# Designing an antibody Fv against a YdhG-like protein

The target is a YdhG-like domain-containing protein from Actinomycetes.

Target sequence: MTMNRNSEVDAFMETVGHPQKEAVEYLRAVILEAEPELTEQVKWNAPSFCRDGTDRITFQLKSRDVQLIFHRGVAVKDDAATFSFEDPSGLLKWRTADRGLVTFKDLDDIKAHEEAFVGLVGRWVRA

Starting Fv, numbered sequentially along each chain: VH: EVQLVESGAEVKKPGSSVKVSCKASGGSFGSYQYSWVRQAPGQGLEWMGGITLYLGTTNYAQKFQGRVTITADRSTSTVYMELSGLRSEDTAVYYCARGPHPDEDTYEGLWGRGTLVTVSS VL: QSVLTQPPSASGTPGQRVTISCSGSSSNIGGSSVYWYQQLPGTAPKLLIYRNNKRPSGVPDRFSGSKSGTSASLAISGLRSEDEADYYCATWDNRILDFVFGGGTKLTVL

Predicted starting complex, target first:
């Protein structure tokens, strides 16, 4: 049982119209179990995971794939252009200096990379 | 104080495209979501889509998918909506609107004045 | 055809209370925040209510919003002639992943 689960996000997910809904829910559970200090909320019409009051990982539900946006919150950071984060897994595909995407095709793809993904999440939310 | 200023009215031929601009005054342009809403004469409001600047994502209403493109220029704090393959039923006032700041409890509900686009056959 | 259903018209006399309904489903009103907009003739829409029942600064408290199940209501107490306008409910629909407006209600003050 994860204490960081949010019933409002549960209710949101009950009605979501995503073709990979089962995979999204699986990945949501993986994130919450891996990082008990994360909280979750519905923000930007998607599940979003917060640490220390800042959203750090947010689902992109309009994609046909299972996508997560790794980011540092809404405010533009002073150090965005010089931000550095090492991802040896290669899962994180950078869109800007401090924002990137992780994409999985389906549930099997998530399971195949789960260990590396859990490691990535832990390093990211502490960066 | 903060305003959304849209480009001027346009008259277009069927089959052409139109691109409407919406300039946001004030700071924090990148911290918001912006939407486009249209209203045909005598009709209700119709969501066309939006752009979430801090995530770099767009969402287009199903009705307009394939015809609408929403973009932004951070250097000029301007959001654009381009609608292609224009038909007479696309004659409408086109509004831009700014969504709430995701970290704030209050919401002002900023809307542009609207841009009339007339598609004349 | 609108995902959110509103009556096409409503009326009241000055001083009365009028309620405008907005019917939806579990994928929209049931799980997402409801917004209400006022549109005076010839003008852009104006936000009246956000997050079901909150008012922006400058909106008088005689405008109130509520939500129960898959339905929402806008109530206008102390009706005034300047309240004659079109009123729209709106919300996010989680099934189609779009923002949706109701068809609108034309309020006449008699």
């Amino acid at each position: 049982m994860t204490m960081n689960r949010n019933s409002e996000v549960d209710a949101f997910m009950e009605t979501v119209g995503h073709p990979q809904k089962e995979a999204v829910e699986y990945l949501r559970a993986v994130i919450l179990e891996a990082e008990p200090e994360l909280t979750e909320q519905v923000k930007w019409n998607a599940p979003s995971f917060c640490r220390d009051g800042t959203d750090r990982i947010t689902f992109q539900l309009k994609s046909r794939d299972v996508q997560l946006i790794f980011h540092r919150g809404v405010a533009v950071k002073d150090d965005a252009a010089t931000f550095s984060f090492e991802d040896p897994s290669g899962l994180l595909k950078w869109r800007t200096a401090d924002r990137g995407l992780v994409t999985f095709k389906d549930l099997d793809d998530i399971k195949a990379h789960e260990e590396a993904f859990v490691g990535l999440v832990g390093r990211w939310v502490r960066a | 104080e903060v305003q959304l200023v849209e480009s001027g009215a346009e008259v277009k031929k069927p089959g052409s495209s139109v691109k409407v601009s919406c300039k946001a005054s004030g700071g924090s342009f990148g911290s918001y979501q912006y939407s486009w809403v249209r209203q045909a004469p005598g009709q209700g409001l119709e969501w066309m889509g939006g752009i979430t600047l801090y995530l770099g994502t767009t969402n287009y209403a199903q009705k307009f998918q394939g015809r609408v493109t929403i973009t932004a220029d951070r250097s000029t704090s301007t959001v654009y909506m381009e609608l292609s393959g224009l038909r007479s039923e696309d004659t409408a006032v086109y509004y831009c609107a700014r969504g709430p700041h995701p970290d704030e409890d209050t919401y002002e509900g900023l809307w542009g004045r609207g841009t009339l686009v007339t598609v004349s056959s | 055809q609108s995902v959110l259903t509103q009556p096409p018209s409503a009326s009241g006399t000055p001083g009365q209370r009028v309620t405008i309904s907005c019917s939806g489903s579990s994928s929209n009103i049931g799980g997402s925040s409801v917004y209400w907009y006022q549109q005076l003739p010839g003008t852009a829409p104006k936000l009246l209510i956000y997050r079901n029942n909150k008012r922006p600064s400058g909106v008088p408290d005689r405008f109130s919003g509520s939500k129960s199940g898959t339905s929402a209501s806008l109530a206008i107490s102390g009706l005034r002639s300047e309240d004659e306008a079109d009123y729209y409910c709106a919300t996010w629909d989680n099934r189609i992943l779009d923002f949706v407006f109701g068809g609108g209600t034309k309020l006449t003050v008699l």

All structures and binding outcomes here are computed predictions, and none comes from an experiment.

## Heavy-chain Ser31Glu

The first candidate carries Ser31Glu in CDR-H1, and its predicted binding is weaker than that of the starting design. Ser31 only grazes the target's Val74 and Ala75. With glutamate there, the complex cannot be modelled with confidence, so the new contacts are unknown. A longer, charged side chain may be a poor neighbour for these nonpolar residues. The starting design remains the baseline.

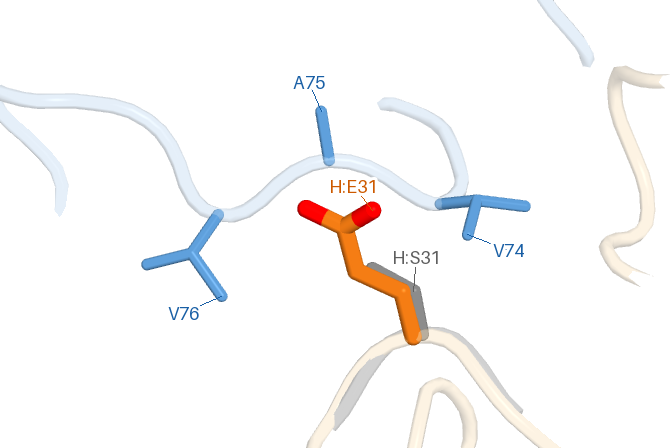
Heavy-chain Ser31Glu, overlaid on the earlier pose near target Val74, Ala75 and Val76, with the old side chain gray, the new one orange and target residues blue. Dashes in these pictures mark polar contacts in a single prediction; the text follows the consensus of the predictions, so the two can differ.

## Heavy-chain His101Asp

With His101Asp in CDR-H3, predicted affinity decreases sharply. The histidine makes only marginal contact with target Val74, and the aspartate candidate has no reliable pose. So slight a contact does not explain so large a loss. Histidine may help shape the loop, or a negative charge may be unwelcome next to the valine. His101 stays.

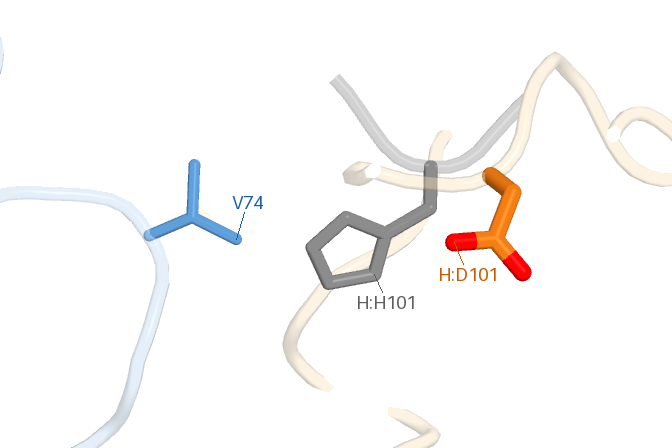
Heavy-chain His101Asp, superimposed on the earlier pose beside target Val74.

## Heavy-chain Tyr54Phe

Tyr54Phe, in CDR-H2, comes out far ahead in the prediction. The tyrosine lies against target Trp44 and Val74, hydrogen-bonds to Trp44, and uses its backbone to bond with target Arg99. Phenylalanine keeps the packing and gives up the hydrogen bonding. The backbone of heavy-chain Leu55 now binds Arg99 instead, and light-chain Leu97 gains contact with target Leu61.

A hydroxyl at an interface has to repay the cost of leaving water, and even a hydrogen-bonded one may fail to do so. The likely reading is that this hydrophobic patch suits a plain aromatic ring, which lets the loop settle a little differently. This candidate becomes the baseline.

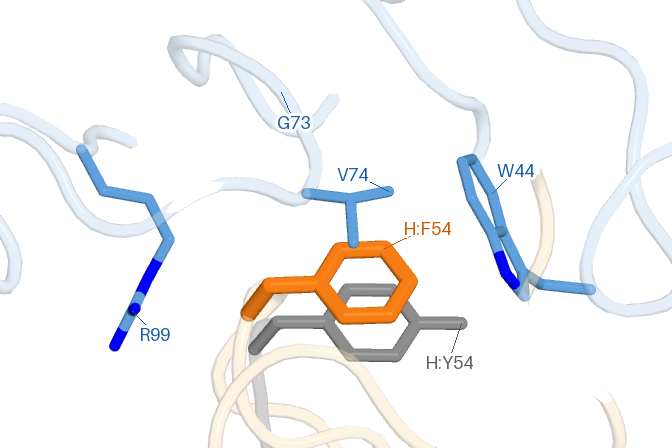
Heavy-chain Tyr54Phe with target Trp44, Gly73, Val74 and Arg99.

## Light-chain Asn94Thr

The next candidate adds Asn94Thr in CDR-L3 and is inferior by the score. Asn94 nestles against target Phe12, Thr15 and Val16. It hydrogen-bonds to Thr15 and to the backbone of Phe12, while its own backbone pairs with that of target Gly17. Threonine preserves all of this except the bond to Phe12. Elsewhere in the light chain, Ser27 gains contact with Thr15, and Leu97 loses a backbone hydrogen bond to target Lys62.

Asparagine's amide reaches farther than threonine's hydroxyl, which may be what the Phe12 backbone requires. The baseline keeps Asn94.

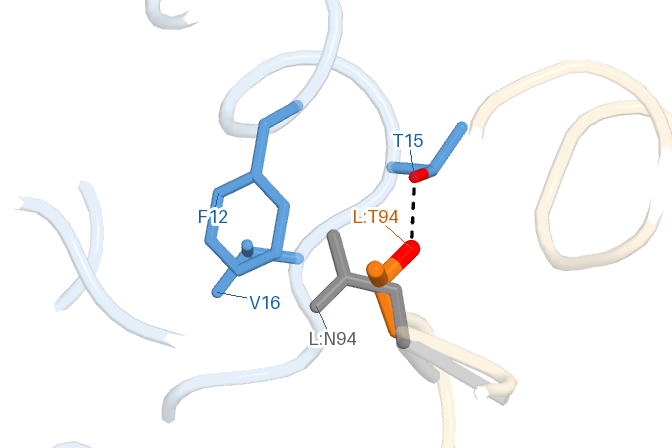
Light-chain Asn94Thr with target Phe12, Thr15 and Val16.

## Light-chain Phe99Trp

Phe99Trp, also in CDR-L3, is predicted to be advantageous. Phenylalanine has no persistent contact with the target, whereas the larger tryptophan just reaches target Asn45. That touch seems too light to account for the gain by itself. The indole might also support the surrounding loops, although the contacts do not show this. Trp99 joins Phe54 in the baseline.

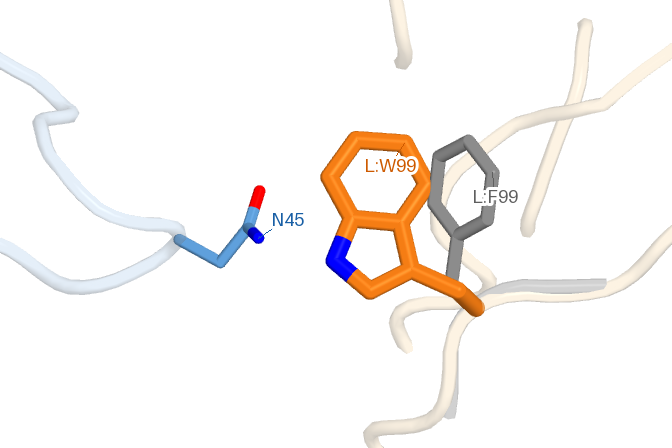
Light-chain Phe99Trp beside target Asn45.

## Light-chain Asn94Thr with Trp99 present

On the updated baseline, Asn94Thr gives weaker predicted binding. Threonine again lacks the hydrogen bond to the backbone of target Phe12. It bonds to both the side chain and the backbone of target Thr15 and keeps the pairing with Gly17, but its packing narrows to Phe12 and Val16. Light-chain Ser27 picks up contact with Thr15, and light-chain Trp92 with Phe12.

The added contacts apparently do not compensate. The Leu97 bond to Lys62 is not lost this time, which makes the missing Phe12 bond the more plausible common cause. Asn94 is retained.

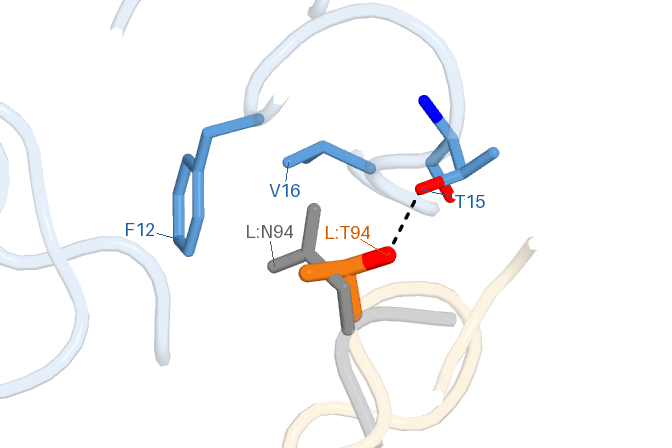
Light-chain Asn94Thr in the Trp99 background, with target Phe12, Thr15 and Val16.

## Heavy-chain Pro102Gly

When CDR-H3 receives Pro102Gly, predicted affinity increases. The proline ring rests on target Trp44 and Val74. Glycine gives up that packing and forms a backbone hydrogen bond to Trp44. Next door, heavy-chain Asp103 now packs against Val74 and recovers a salt bridge with target Lys43 that was present in the starting design.

Proline restricts the backbone and has no amide hydrogen to donate, while glycine can adopt angles that other residues find difficult. That freedom probably lets the loop place both its backbone and Asp103 more favorably. Gly102 is carried forward.

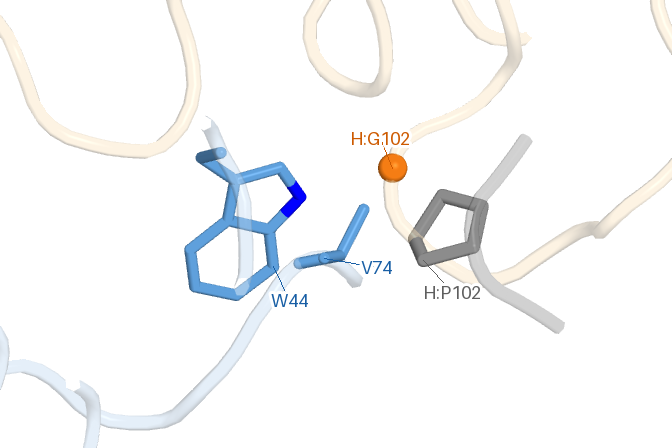
Heavy-chain Pro102Gly with target Trp44 and Val74.

## Light-chain Leu97Gln

Leu97Gln in CDR-L3 is predicted to be tolerated, with essentially no change in binding. Leucine lies against target Leu61 and Lys62, and its backbone hydrogen-bonds to Lys62. Glutamine maintains the interactions with Lys62 and loses the one with Leu61. The hydrophobic contact with Leu61 therefore seems to add little, and a backbone bond can survive a change of side chain. The baseline keeps leucine.

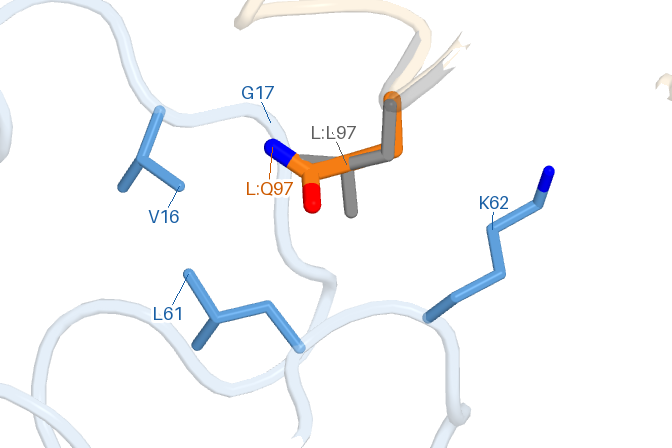
Light-chain Leu97Gln with target Val16, Gly17, Leu61 and Lys62.

## Light-chain Asp98Gln

The candidate with Asp98Gln, one position further along CDR-L3, comes out level with the baseline in the prediction. Aspartate forms a salt bridge with target Lys62, which the neutral glutamine merely brushes. Salt bridges can contribute little when water competes for both charges, and Lys62 has other partners on the antibody. Either could explain why this one appears dispensable. The substitution is not adopted.

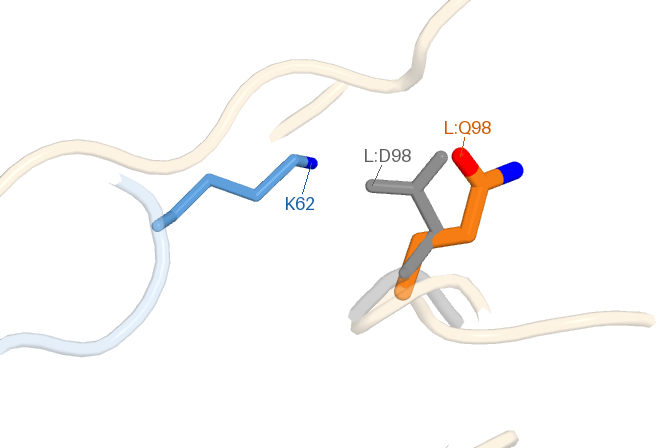
Light-chain Asp98Gln beside target Lys62.

## Heavy-chain Gly56Lys

Gly56Lys in CDR-H2 is predicted to be damaging. Glycine sits at the edge of contact with target Arg99. The lysine packs against target Thr96 and makes a backbone hydrogen bond to target Arg95. Meanwhile, heavy-chain Leu55 gains contact with target Ile69 but loses its backbone bond to Arg99, and heavy-chain Arg74 no longer lies near that like charge.

The loop appears to shift against the target, and the loss of the Leu55 bond may outweigh the gains. Adding a positive charge near the target's arginines could also be costly. Gly56 stays.

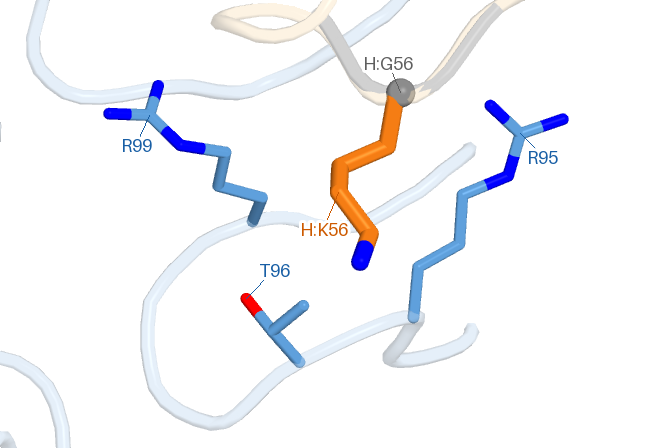
Heavy-chain Gly56Lys with target Arg95, Thr96 and Arg99.

## Heavy-chain Gly102Ala

With Gly102Ala in CDR-H3, the candidate falls behind in the prediction. Alanine packs against target Trp44 and Val74, much as proline did, and lacks glycine's backbone hydrogen bond to Trp44. Unlike proline, alanine has an amide hydrogen, so having one is evidently not enough. Even a methyl group may hold the backbone away from Trp44 or restrict its conformation. Glycine remains in the baseline.

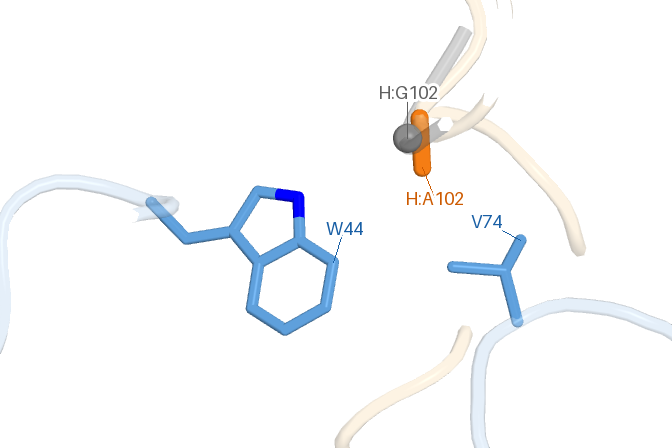
Heavy-chain Gly102Ala with target Trp44 and Val74.

## Light-chain Arg95Ser

Arg95Ser in CDR-L3 leaves predicted binding about the same. Both arginine and serine only skim target Thr15 and Gly17. Since a long, charged side chain can be exchanged for a small, neutral one, this position probably contributes little to the interface. The baseline is unchanged.

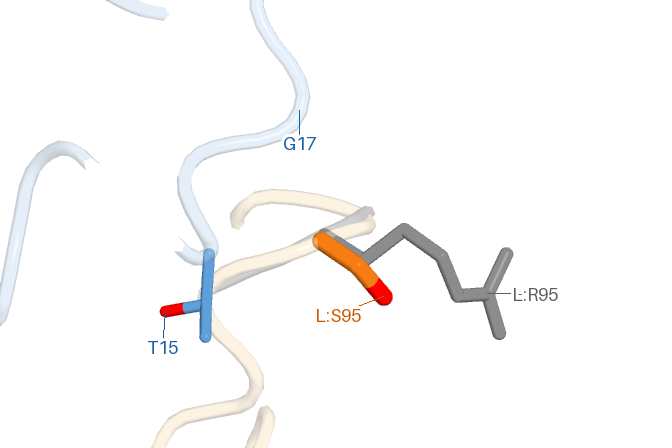
Light-chain Arg95Ser with target Thr15 and Gly17.

## Heavy-chain Leu53Val

The candidate bearing Leu53Val in CDR-H2 is neither superior nor inferior by the score. Either side chain has only a glancing contact with target Arg99. With valine, heavy-chain Thr58 gains a backbone hydrogen bond to target Gln60, while heavy-chain Leu55 loses its packing against target Trp44. These changes may roughly cancel, and Leu53 is kept.

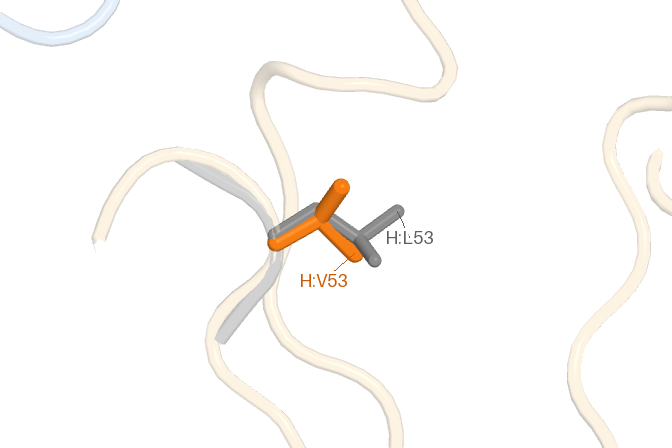
Heavy-chain Leu53Val, with no target residue near enough to be drawn.

## Light-chain Asn94Thr with Trp99 and heavy-chain Gly102 present

In this background, Asn94Thr is predicted to be roughly neutral. Threonine packs against target Phe12 and Val16, hydrogen-bonds to Thr15 and keeps the backbone pairing with Gly17. Light-chain Ser27 again gains contact with Thr15.

The bond to the Phe12 backbone is still missing, so any benefit it brings must depend on context. The contacts do not reveal why the earlier penalty disappears. Threonine has not come out ahead in any background, and Asn94 stays.

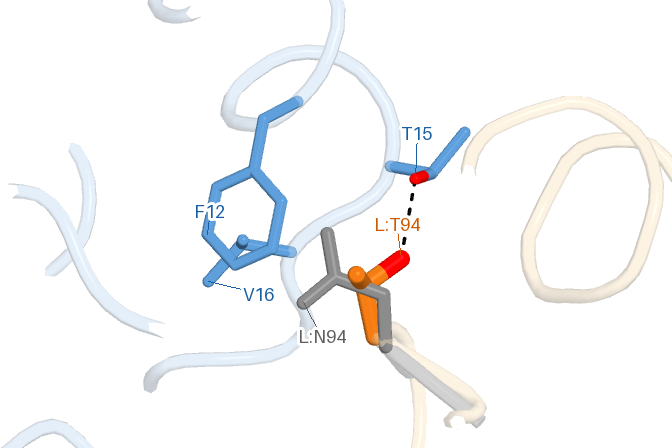
Light-chain Asn94Thr in the background containing heavy-chain Gly102, with target Phe12, Thr15 and Val16.

## The resulting design

The best design combines heavy-chain Tyr54Phe and Pro102Gly with light-chain Phe99Trp. Its predicted binding is much stronger than that of the starting Fv, and its interface is modelled with confidence.

Final sequence: VH: EVQLVESGAEVKKPGSSVKVSCKASGGSFGSYQYSWVRQAPGQGLEWMGGITLFLGTTNYAQKFQGRVTITADRSTSTVYMELSGLRSEDTAVYYCARGPHGDEDTYEGLWGRGTLVTVSS VL: QSVLTQPPSASGTPGQRVTISCSGSSSNIGGSSVYWYQQLPGTAPKLLIYRNNKRPSGVPDRFSGSKSGTSASLAISGLRSEDEADYYCATWDNRILDWVFGGGTKLTVL

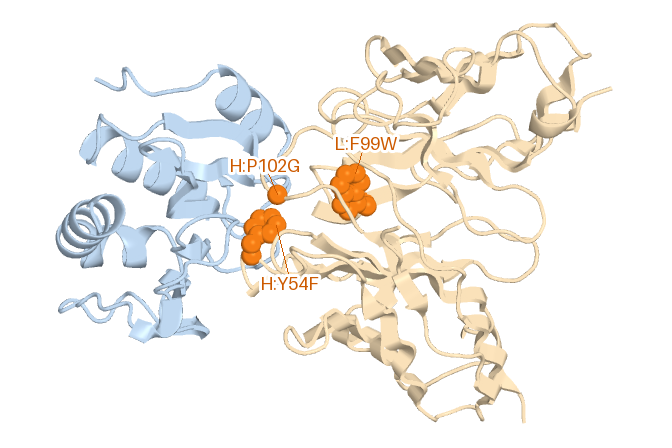
The whole final complex, with the target pale blue, the binder pale orange and the side chains that differ from the start shown as orange spheres.

## What this target wants from a binder

The predictions favor an aromatic ring without a hydroxyl at heavy-chain position 54, against target Trp44 and Val74. At heavy-chain 102 they favor glycine over proline or alanine, with its backbone bonding to Trp44 and the adjacent Asp103 paired with target Lys43. Heavy-chain Leu55 packs against target Trp44 and His71 and bonds to Arg99, and Thr57 rests on target Gln60 and Ile69, although neither position was varied.

In the light chain, tryptophan is preferred to phenylalanine at position 99, near target Asn45, which Trp92 also contacts. Asparagine is the safer choice at 94, facing target Phe12, Thr15, Val16 and Gly17. Target Lys62 is held by heavy-chain Asn59 and Tyr60 and by light-chain Leu97 and Asp98. Those light-chain positions each accept glutamine, just as light-chain 95 accepts serine and heavy-chain 53 accepts valine.

The predictions argue against glutamate at heavy-chain 31 and especially aspartate at heavy-chain 101, both near target Val74, though the structural reasons are uncertain. They also disfavor replacing heavy-chain Gly56 with lysine near the target's arginines.